# Side-chain swaps in a minibinder against nucleoside-triphosphatase ENT58_04365

A protein surface that mixes oily and charged side chains poses a double problem. A binder must shield the nonpolar groups from water without burying polar groups that have no partner. The largely helical site considered here, on nucleoside-triphosphatase ENT58_04365 from the TACK group, is such a surface.

The target sequence, which may be one domain of the protein: MIIAITGRPGIGKSTVCLKVIDLLRNKGFKVGGVICPEIRECGVRVGFKVLDLISGKEGLLAHVKYSSPFTVGKYFVQLESFESVAIPALEDALNNADVIIFDEIGPMELKSKKVLDLLSFISNNVNKPLLIVVHWKIGSSIRNIISGDYQIFEVTFENRNTLPMLIFKLIVGGLKNGLA

The starting minibinder, 70 residues long: MKFEVEFESKKEAVAAIQMLIKELLELRKRAKTDPDAAILYAAHSRVRFSLLSSFLEQMRENGNGGKLSQ

The predicted pose of the binder on its target:
């Protein structure tokens, strides 16, 4: 089972994802994978980090200061730092989590072939619920990572408060059936 | 140096990759305190990505991206 969340920037995609994580954890499920929160200094966004949902380990995904050969807008992507957290996080989730989260597949994360290959392997060949958040501009390029069946939800002002429970119920329903 | 491996089926290849990933988790735990395990982890980690890359490339060529391997 694969569930994708998309939507315009600032609509609340990551908030929906975080609410689903909380609902799953409150029900006693092990939640693994990664989220990529913003780093802000004095109210100004200066970068992004990567957080392993099982271990709590953090690393740097991208920053305006730490030069690298890989850029997205004003941000330099820190591939080795990102991979050092995200790869173990996905591997740990594959073996030890009930549900795998990846927030977000976006232009920065796409710089890592290793992370994308591992995510593609998990999504297409492993029978474990996967919730992914997809950057608005990635759109149809998600097909290069996920070739099998998936459900996609666009987050809107109208549905963002109801989507977390719907997605939670779909995931729990899939886990109880154990057959997917 | 380059080595190639052959699997009899997609299912066998997936299982081998999953088993390698499981073994890497144990090596990663040991590598925190054992320099020899850290060397092994780094070497086996490269093998994992080589296998993943080849597997995924073959799946795309056989139409796995929706065309699949007929």
């Amino acid at each position: 089972m694969i569930i994708a969340i998309t939507g315009r920037p600032g609509i609340g995609k990551s908030t929906v994802c975080l609410k689903v994580i909380d609902l799953l954890r409150n029900k006693g499920f092990k939640v693994g994978g990664v989220i990529c929160p913003e780093i802000r200094e004095c109210g100004v966004r200066v970068g992004f980090k990567v957080l392993d949902l099982i271990s709590g380990k953090e690393g740097l995904l991208a920053h305006v200061k730490y030069s690298s050969p890989f850029t997205v807008g004003k941000y330099f992507v820190q591939l080795e730092s990102f991979e050092s957290v995200a790869i173990p996080a996905l591997e740990d989730a594959l073996n030890n989590a009930d549900v795998i989260i990846f927030d977000e597949i976006g232009p920065m994360e796409l710089k890592s072939k290793k992370v994308l290959d591992l995510l593609s392997f998990i999504s297409n060949n492993v029978n474990k619920p996967l919730l992914i958040v997809v950057h608005w501009k990635i759109g149809s390029s998600i097909r290069n990572i996920i070739s099998g069946d998936y459900q996609i939800f666009e987050v809107t002002f109208e549905n963002r408060n109801t989507l977390p429970m719907l997605i939670f119920k779909l995931i729990v329903g899939g886990l109880k059936n154990g057959l997917a | 140096m380059k080595f190639e491996v052959e699997f009899e089926s997609k299912k066998e290849a997936v299982a081998a990759i999953q088993m390698l990933i499981k073994e890497l988790l144990e090596l990663r735990k040991r590598a925190k305190t054992d320099p020899d395990a850290a060397i092994l982890y780094a070497a086996h980690s490269r093998v994992r990505f080589s296998l993943l890359s080849s597997f995924l490339e073959q799946m795309r060529e056989n139409g796995n991206g929706g065309k699949l391997s007929q």

Every structure and outcome below comes from computation, and none from measurement. Each candidate is compared with the parent sequence, meaning the best design up to that point. Swaps are always in the binder, and every residue numbered above 70 belongs to the target.

## Methionine in place of Phe49

The candidate with methionine in place of Phe49 is classed as affinity-reducing in the prediction. The swap exchanges a rigid aromatic ring in helix 2 for a flexible thioether chain. Neither design can be placed reliably on the target, so no particular contact can be blamed.

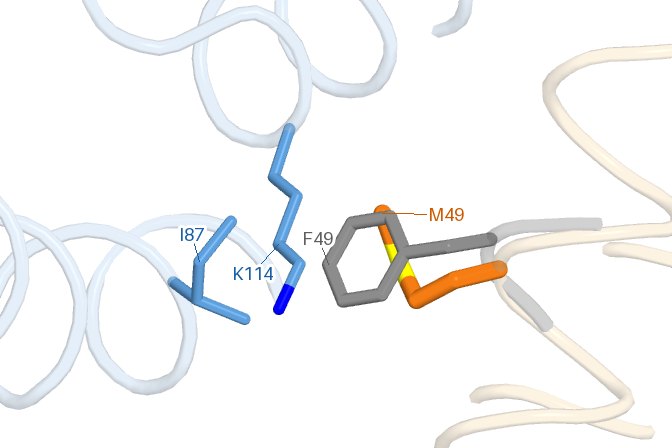
Methionine (orange) in place of binder Phe49 (gray), with target Ile87 and Lys114 (blue). Here and below, any dashes link polar atoms that lie close in one sampled model; only those that persist from model to model count as bonds in the text.

## Isoleucine in place of Val14

With isoleucine in place of Val14, predicted binding comes out weaker than for the parent sequence. This helix 1 side chain keeps its branching and gains a carbon. The binding geometry is uncertain before and after, which leaves the loss unexplained.

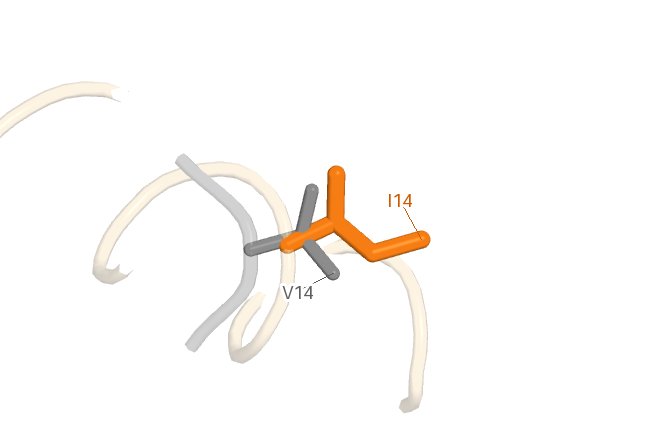
Isoleucine in place of Val14, with the old binder laid onto the new pose and no target residue near enough to draw.

## Leucine in place of Val14

Applied to the parent sequence, leucine in place of Val14 is predicted to disfavor binding. Leucine also adds a carbon, but branches farther from the backbone. Again there is no dependable complex from which to read a cause.

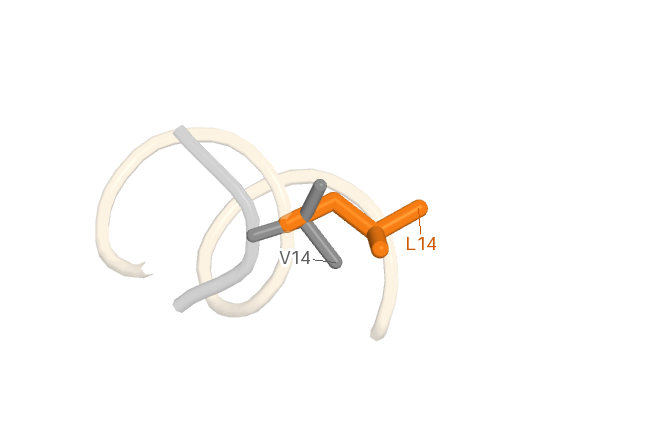
Leucine in place of Val14, with the old binder superimposed on the new pose and no target residue within drawing range.

## Arginine in place of Leu24

Arginine in place of Leu24 is computed to be affinity-reducing. A long, positively charged side chain replaces a hydrocarbon in helix 1, but the binder still has no settled position in which to judge its contacts. The starting design remains the parent sequence.

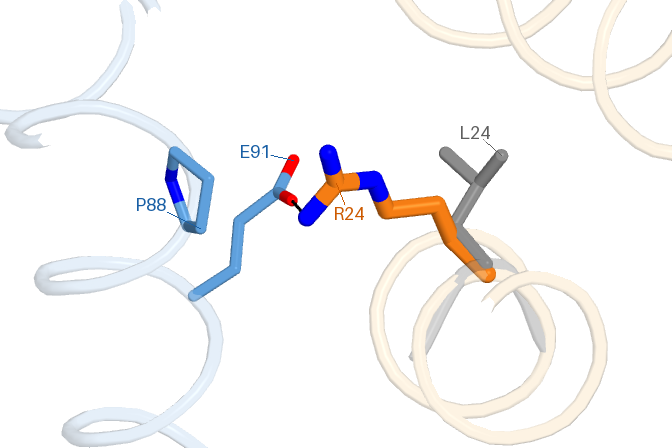
Arginine in place of Leu24, with target Pro88 and Glu91.

## Asparagine in place of Leu56

With asparagine in place of Leu56, predicted binding comes out far stronger than for the parent sequence. The binder now takes a well-defined position, in which Asn56, in helix 2, forms a hydrogen bond to the backbone of target Asp117.

Leucine's side chain cannot make such a bond, whereas asparagine's amide can both donate and accept. Because hydrogen bonds demand a particular distance and direction, this one plausibly helps fix the alignment of the two proteins. The swap is carried forward.

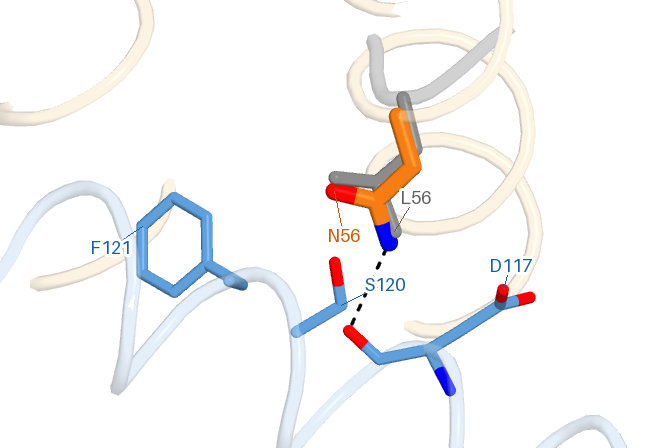
Asparagine in place of Leu56, with target Asp117, Ser120 and Phe121.

## Glycine in place of both Leu25 and Lys67

Applied together, glycines in place of Leu25 and Lys67 are predicted to favor binding. Leu25, in helix 1, lies against target Glu91, Asp92 and Asn95, while Gly25 makes no lasting contact. Position 67, in a loop, has no steady partner in either form. Elsewhere, binder Ile21 gains a backbone hydrogen bond with target Asn95.

Leucine is a poor match for two carboxylates and an amide, so removing it may free those groups to meet water and let the helix settle. The paired change cannot show which swap deserves the credit, and both are kept.

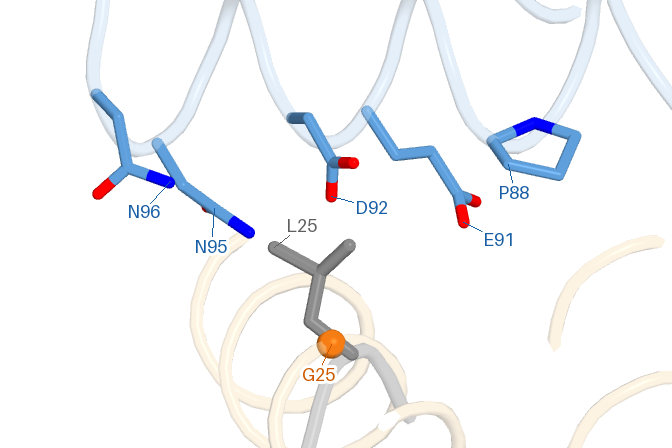
Glycine in place of Leu25, with target Pro88, Glu91, Asp92, Asn95 and Asn96.

## Threonine in place of Lys10, leucine in place of Phe55

The prediction classes threonine in place of Lys10, together with leucine in place of Phe55, as affinity-reducing. In helix 1, Lys10 only grazes target Asn125, and threonine loses that touch. In helix 2, Phe55 rests against target Phe121 and Asn125, but leucine reaches only Phe121.

New packing of binder Ile21 against target Phe121, and of Asn56 against target Asp117, does not compensate. The loss of the broad ring is a likely cause, although Thr10 may contribute.

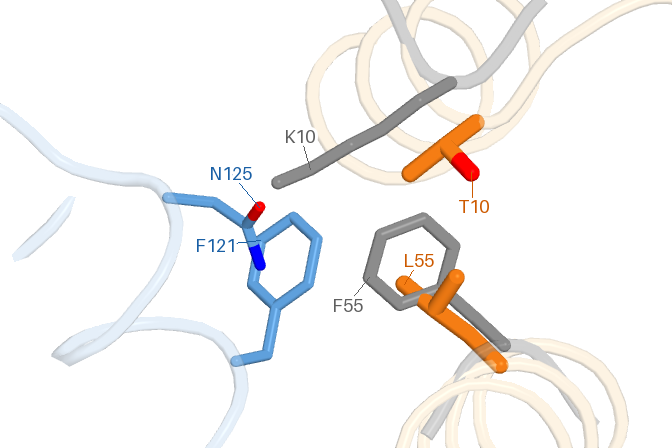
Leucine in place of Phe55 and threonine in place of Lys10, with target Phe121 and Asn125.

## Leucine in place of both Ile17 and Phe49

With leucines in place of Ile17 and Phe49, modelled binding comes out far weaker than for the parent sequence. Position 17, in helix 1, meets target Phe121 either way. Phe49 spans target Ile87 and Lys114, whereas Leu49 retains only Lys114.

A phenyl ring can cover both a nonpolar neighbor and the hydrocarbon stem of a lysine, and leucine may be too small to do so here. The altered branching at position 17 could also matter.

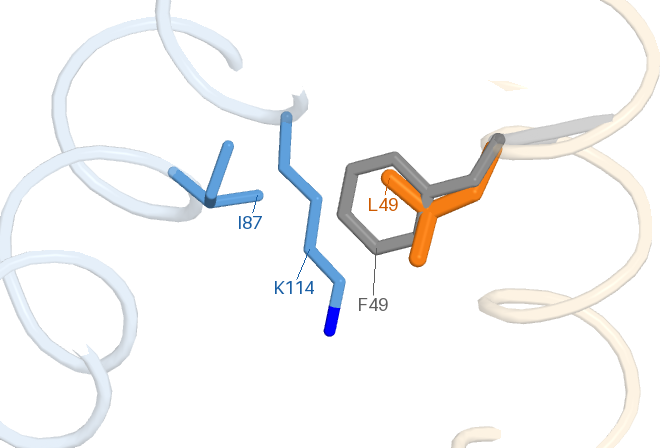
Leucine in place of Phe49, with target Ile87 and Lys114.

## Methionine in place of Ile17, isoleucine in place of Arg48

Introducing methionine in place of Ile17 and isoleucine in place of Arg48 is expected to disfavor binding. Met17 preserves the contact with target Phe121. Arg48, in helix 2, lies along target Glu91 and forms a salt bridge with it, and the short, uncharged isoleucine does neither.

Binder Ile21 gains packing with target Leu118 and Phe121 but loses its backbone hydrogen bond with Asn95, while Leu52 comes against target Asp117. The added packing apparently fails to repay the lost polar interactions, though neither swap is tested alone.

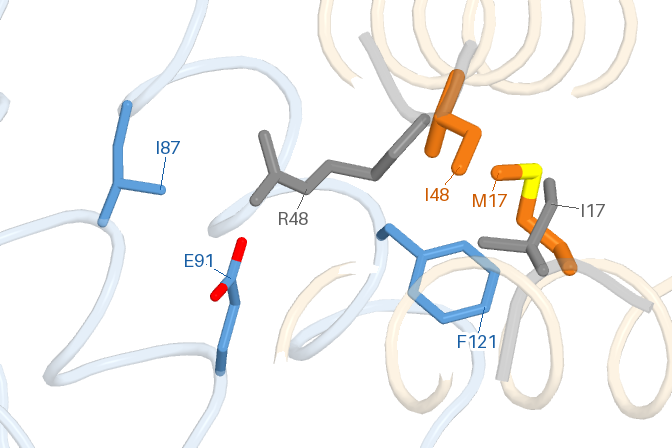
Methionine in place of Ile17 and isoleucine in place of Arg48, with target Ile87, Glu91 and Phe121.

## Isoleucine in place of Val14, on the current parent sequence

Isoleucine in place of Val14 is now classed as affinity-neutral in the prediction. Both side chains sit against target Phe121 and Asn125, so the extra carbon finds no new partner, and valine stays. The same swap fares worse in the starting design, a reminder that an outcome depends on the surrounding sequence.

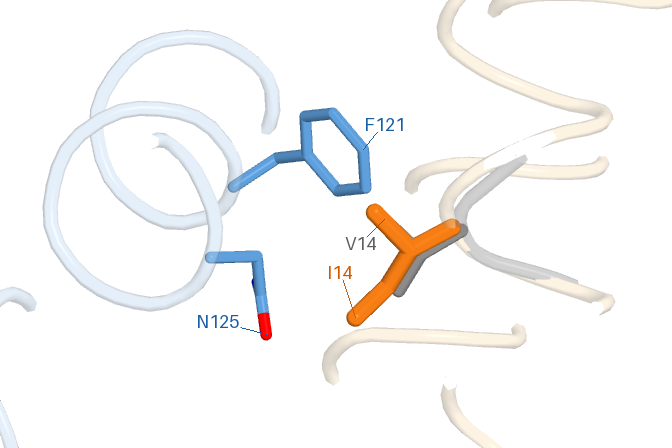
Isoleucine in place of Val14, with target Phe121 and Asn125.

## Alanine in place of Leu24

With alanine in place of Leu24, computed binding comes out stronger than for the parent sequence. Either residue merely brushes target Glu91, so the direct contact does not explain the gain. Elsewhere, binder Ile21 now reaches target Phe121, and Leu52 leaves target Leu118.

Alanine is small and favors helices, and it may permit a shift in packing that leucine, or the bulky arginine tried earlier, does not. Ala24 joins the parent sequence.

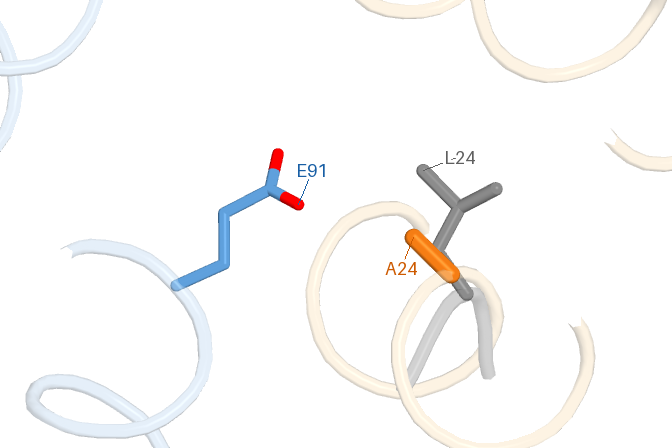
Alanine in place of Leu24, with target Glu91.

## Tyrosine in place of Val14, glutamine in place of Phe55

Applied to the parent sequence, tyrosine in place of Val14 and glutamine in place of Phe55 strongly disfavor predicted binding. Both original residues nestle against target Phe121 and Asn125. Tyr14 keeps Phe121 and trades Asn125 for a hydrogen bond to target Asn124, while Gln55 only skims Phe121 and Asn124.

Binder Asn56 gains packing with target Asp117, and Arg48 loses its packing with target Glu91. Taken together, the swaps suggest that a new hydrogen bond is a poor exchange for close nonpolar cover of this patch.

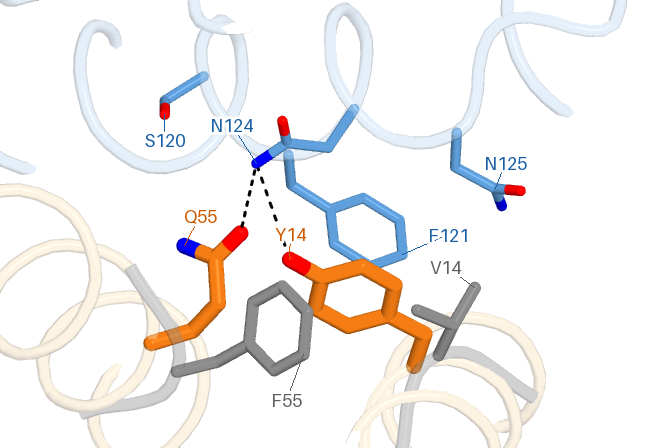
Tyrosine in place of Val14 and glutamine in place of Phe55, with target Ser120, Phe121, Asn124 and Asn125.

## Lysine in place of Arg60

Lysine in place of Arg60 is computed to be affinity-neutral. Neither side chain engages the target consistently from this helix 2 position, and both carry a positive charge, so the interface probably senses little difference. Arginine is retained.

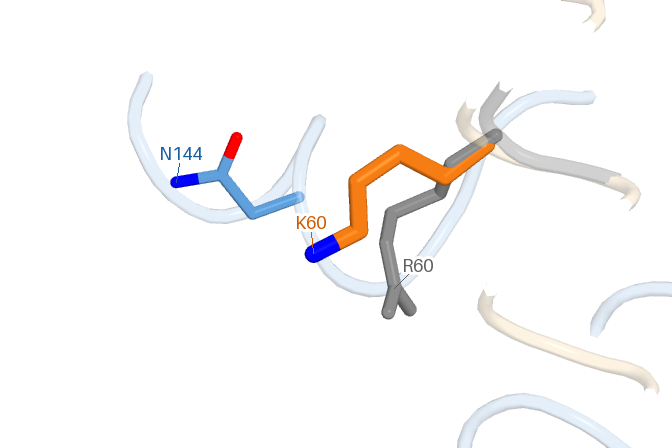
Lysine in place of Arg60, with target Asn144.

## Valine in place of Gln18, asparagine in place of Phe55

With valine in place of Gln18 and asparagine in place of Phe55, predicted binding comes out weaker than for the parent sequence. Position 18, in helix 1, touches target Phe121 in both designs. Asn55 makes only glancing contact with target Phe121 and Asn125, where phenylalanine fits closely. The small amide probably covers them poorly, although valine's lower helix propensity may add to the cost.

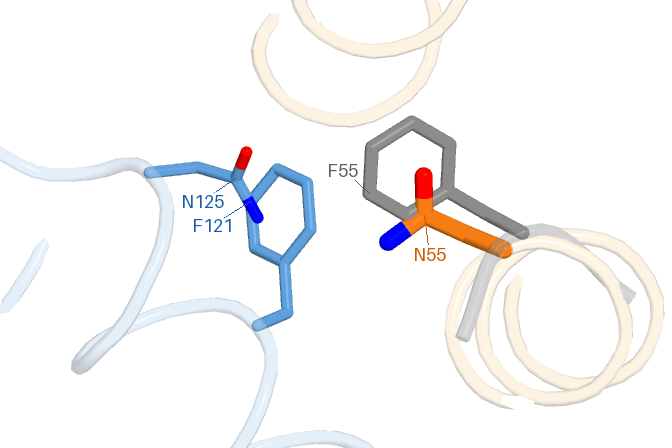
Asparagine in place of Phe55, with target Phe121 and Asn125.

## Aspartate in place of Phe55

On its own, aspartate in place of Phe55 is predicted to disfavor binding severely. The ring that covers target Phe121 and Asn125 is gone, and the binder can no longer be positioned with confidence.

A short carboxylate is costly to strip of water and offers little to an aromatic neighbor. This candidate isolates position 55, and it supports the inference that losing the ring also hurts the candidates carrying leucine, glutamine or asparagine there.

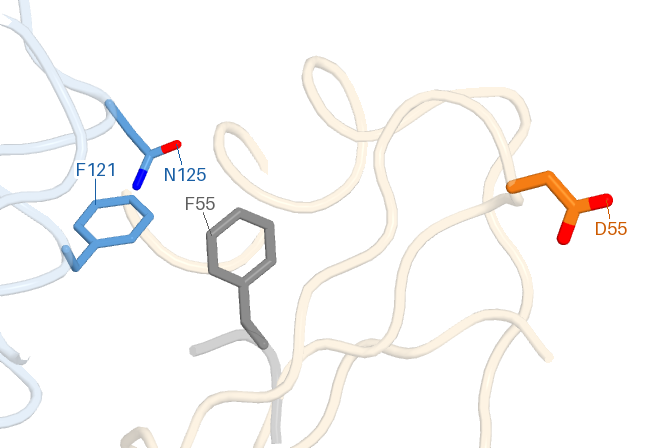
Aspartate in place of Phe55, with the variant laid onto the earlier design's pose beside target Phe121 and Asn125.

## Tyrosine in place of Ile21, serine in place of Lys22

Tyrosine in place of Ile21, with serine in place of Lys22, is classed as strongly affinity-reducing in the prediction. In helix 1, Ile21 fits against target Glu91, Leu94 and Phe121. Tyrosine exchanges Phe121 for target Leu118 and keeps the backbone hydrogen bond with Asn95. Ser22 adds another backbone hydrogen bond with Asn95, which Lys22 scarcely reaches.

Binder Leu52 gains contact with target Asp117 and Leu118, but Arg48 loses its packing with target Glu91. The large ring may be forcing a poorer fit despite the new contacts, though serine's share is unknown.

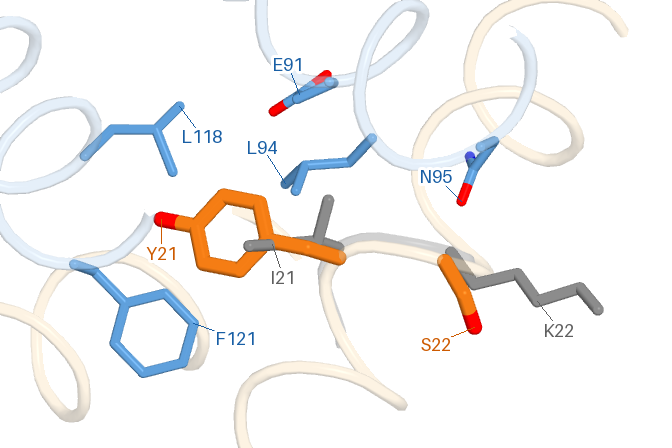
Tyrosine in place of Ile21 and serine in place of Lys22, with target Glu91, Leu94, Asn95, Leu118 and Phe121.

## Tyrosine in place of Arg48, glutamate in place of Phe49

With tyrosine in place of Arg48 and glutamate in place of Phe49, modelled binding comes out far weaker than for the parent sequence. Tyr48 still lies against target Glu91, but a hydrogen bond replaces the salt bridge. Glu49 loses target Ile87 and touches Lys114 without forming a salt bridge to it.

Binder Tyr41 gains a hydrogen bond to target Glu91, while Lys22 and Leu52 settle against target Asn95 and Asp117, respectively. These gains seem outweighed by the lost ion pair and ring, and perhaps by a more negative binder surface near the target's acidic residues.

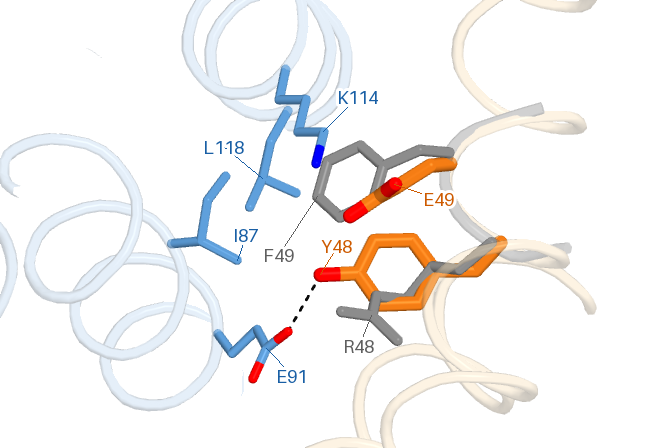
Tyrosine in place of Arg48 and glutamate in place of Phe49, with target Ile87, Glu91, Lys114 and Leu118.

## The resulting design

The best design overall carries alanine in place of Leu24, glycine in place of Leu25, asparagine in place of Leu56 and glycine in place of Lys67. Its predicted binding is far stronger than that of the start, and its interface is modelled with confidence.

Its sequence: MKFEVEFESKKEAVAAIQMLIKEAGELRKRAKTDPDAAILYAAHSRVRFSLLSSFNEQMRENGNGGGLSQ

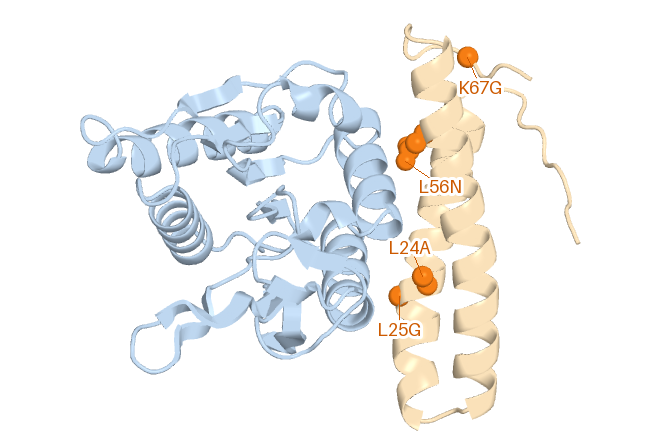
The whole final complex, with the target pale blue, the binder pale orange and the side chains that differ from the start as orange spheres.

## What this target wants from a binder

The predictions favor close, mostly nonpolar packing around target Phe121, supplied by binder Val14, Ile17, Gln18, Ile21, Leu52 and Phe55. Phenylalanine at 55 has the clearest support, since every candidate lacking it fares worse. Compact branched side chains appear to suit positions 14 and 21, and a second ring at 49 spans target Ile87 and Lys114.

Around this center, the predictions favor matched polar partners. Binder Arg48 pairs with target Glu91, and Asn56, the swap with the largest gain, bonds to the backbone of target Asp117. Two untested positions also take part: Arg28 rests on target Pro88 and forms salt bridges with Glu91 and Asp92, and Ser53 hydrogen-bonds to target Lys113. Small residues are preferred at 24 and, less certainly, at 25.

The predictions disfavor leucine at 56, smaller or polar replacements for the two rings and, on the evidence of paired swaps, tyrosine at 14 or 21 and loss of the positive charge at 48. In these candidates, extra contacts elsewhere do not make up for disturbing the aromatic packing or the salt bridge.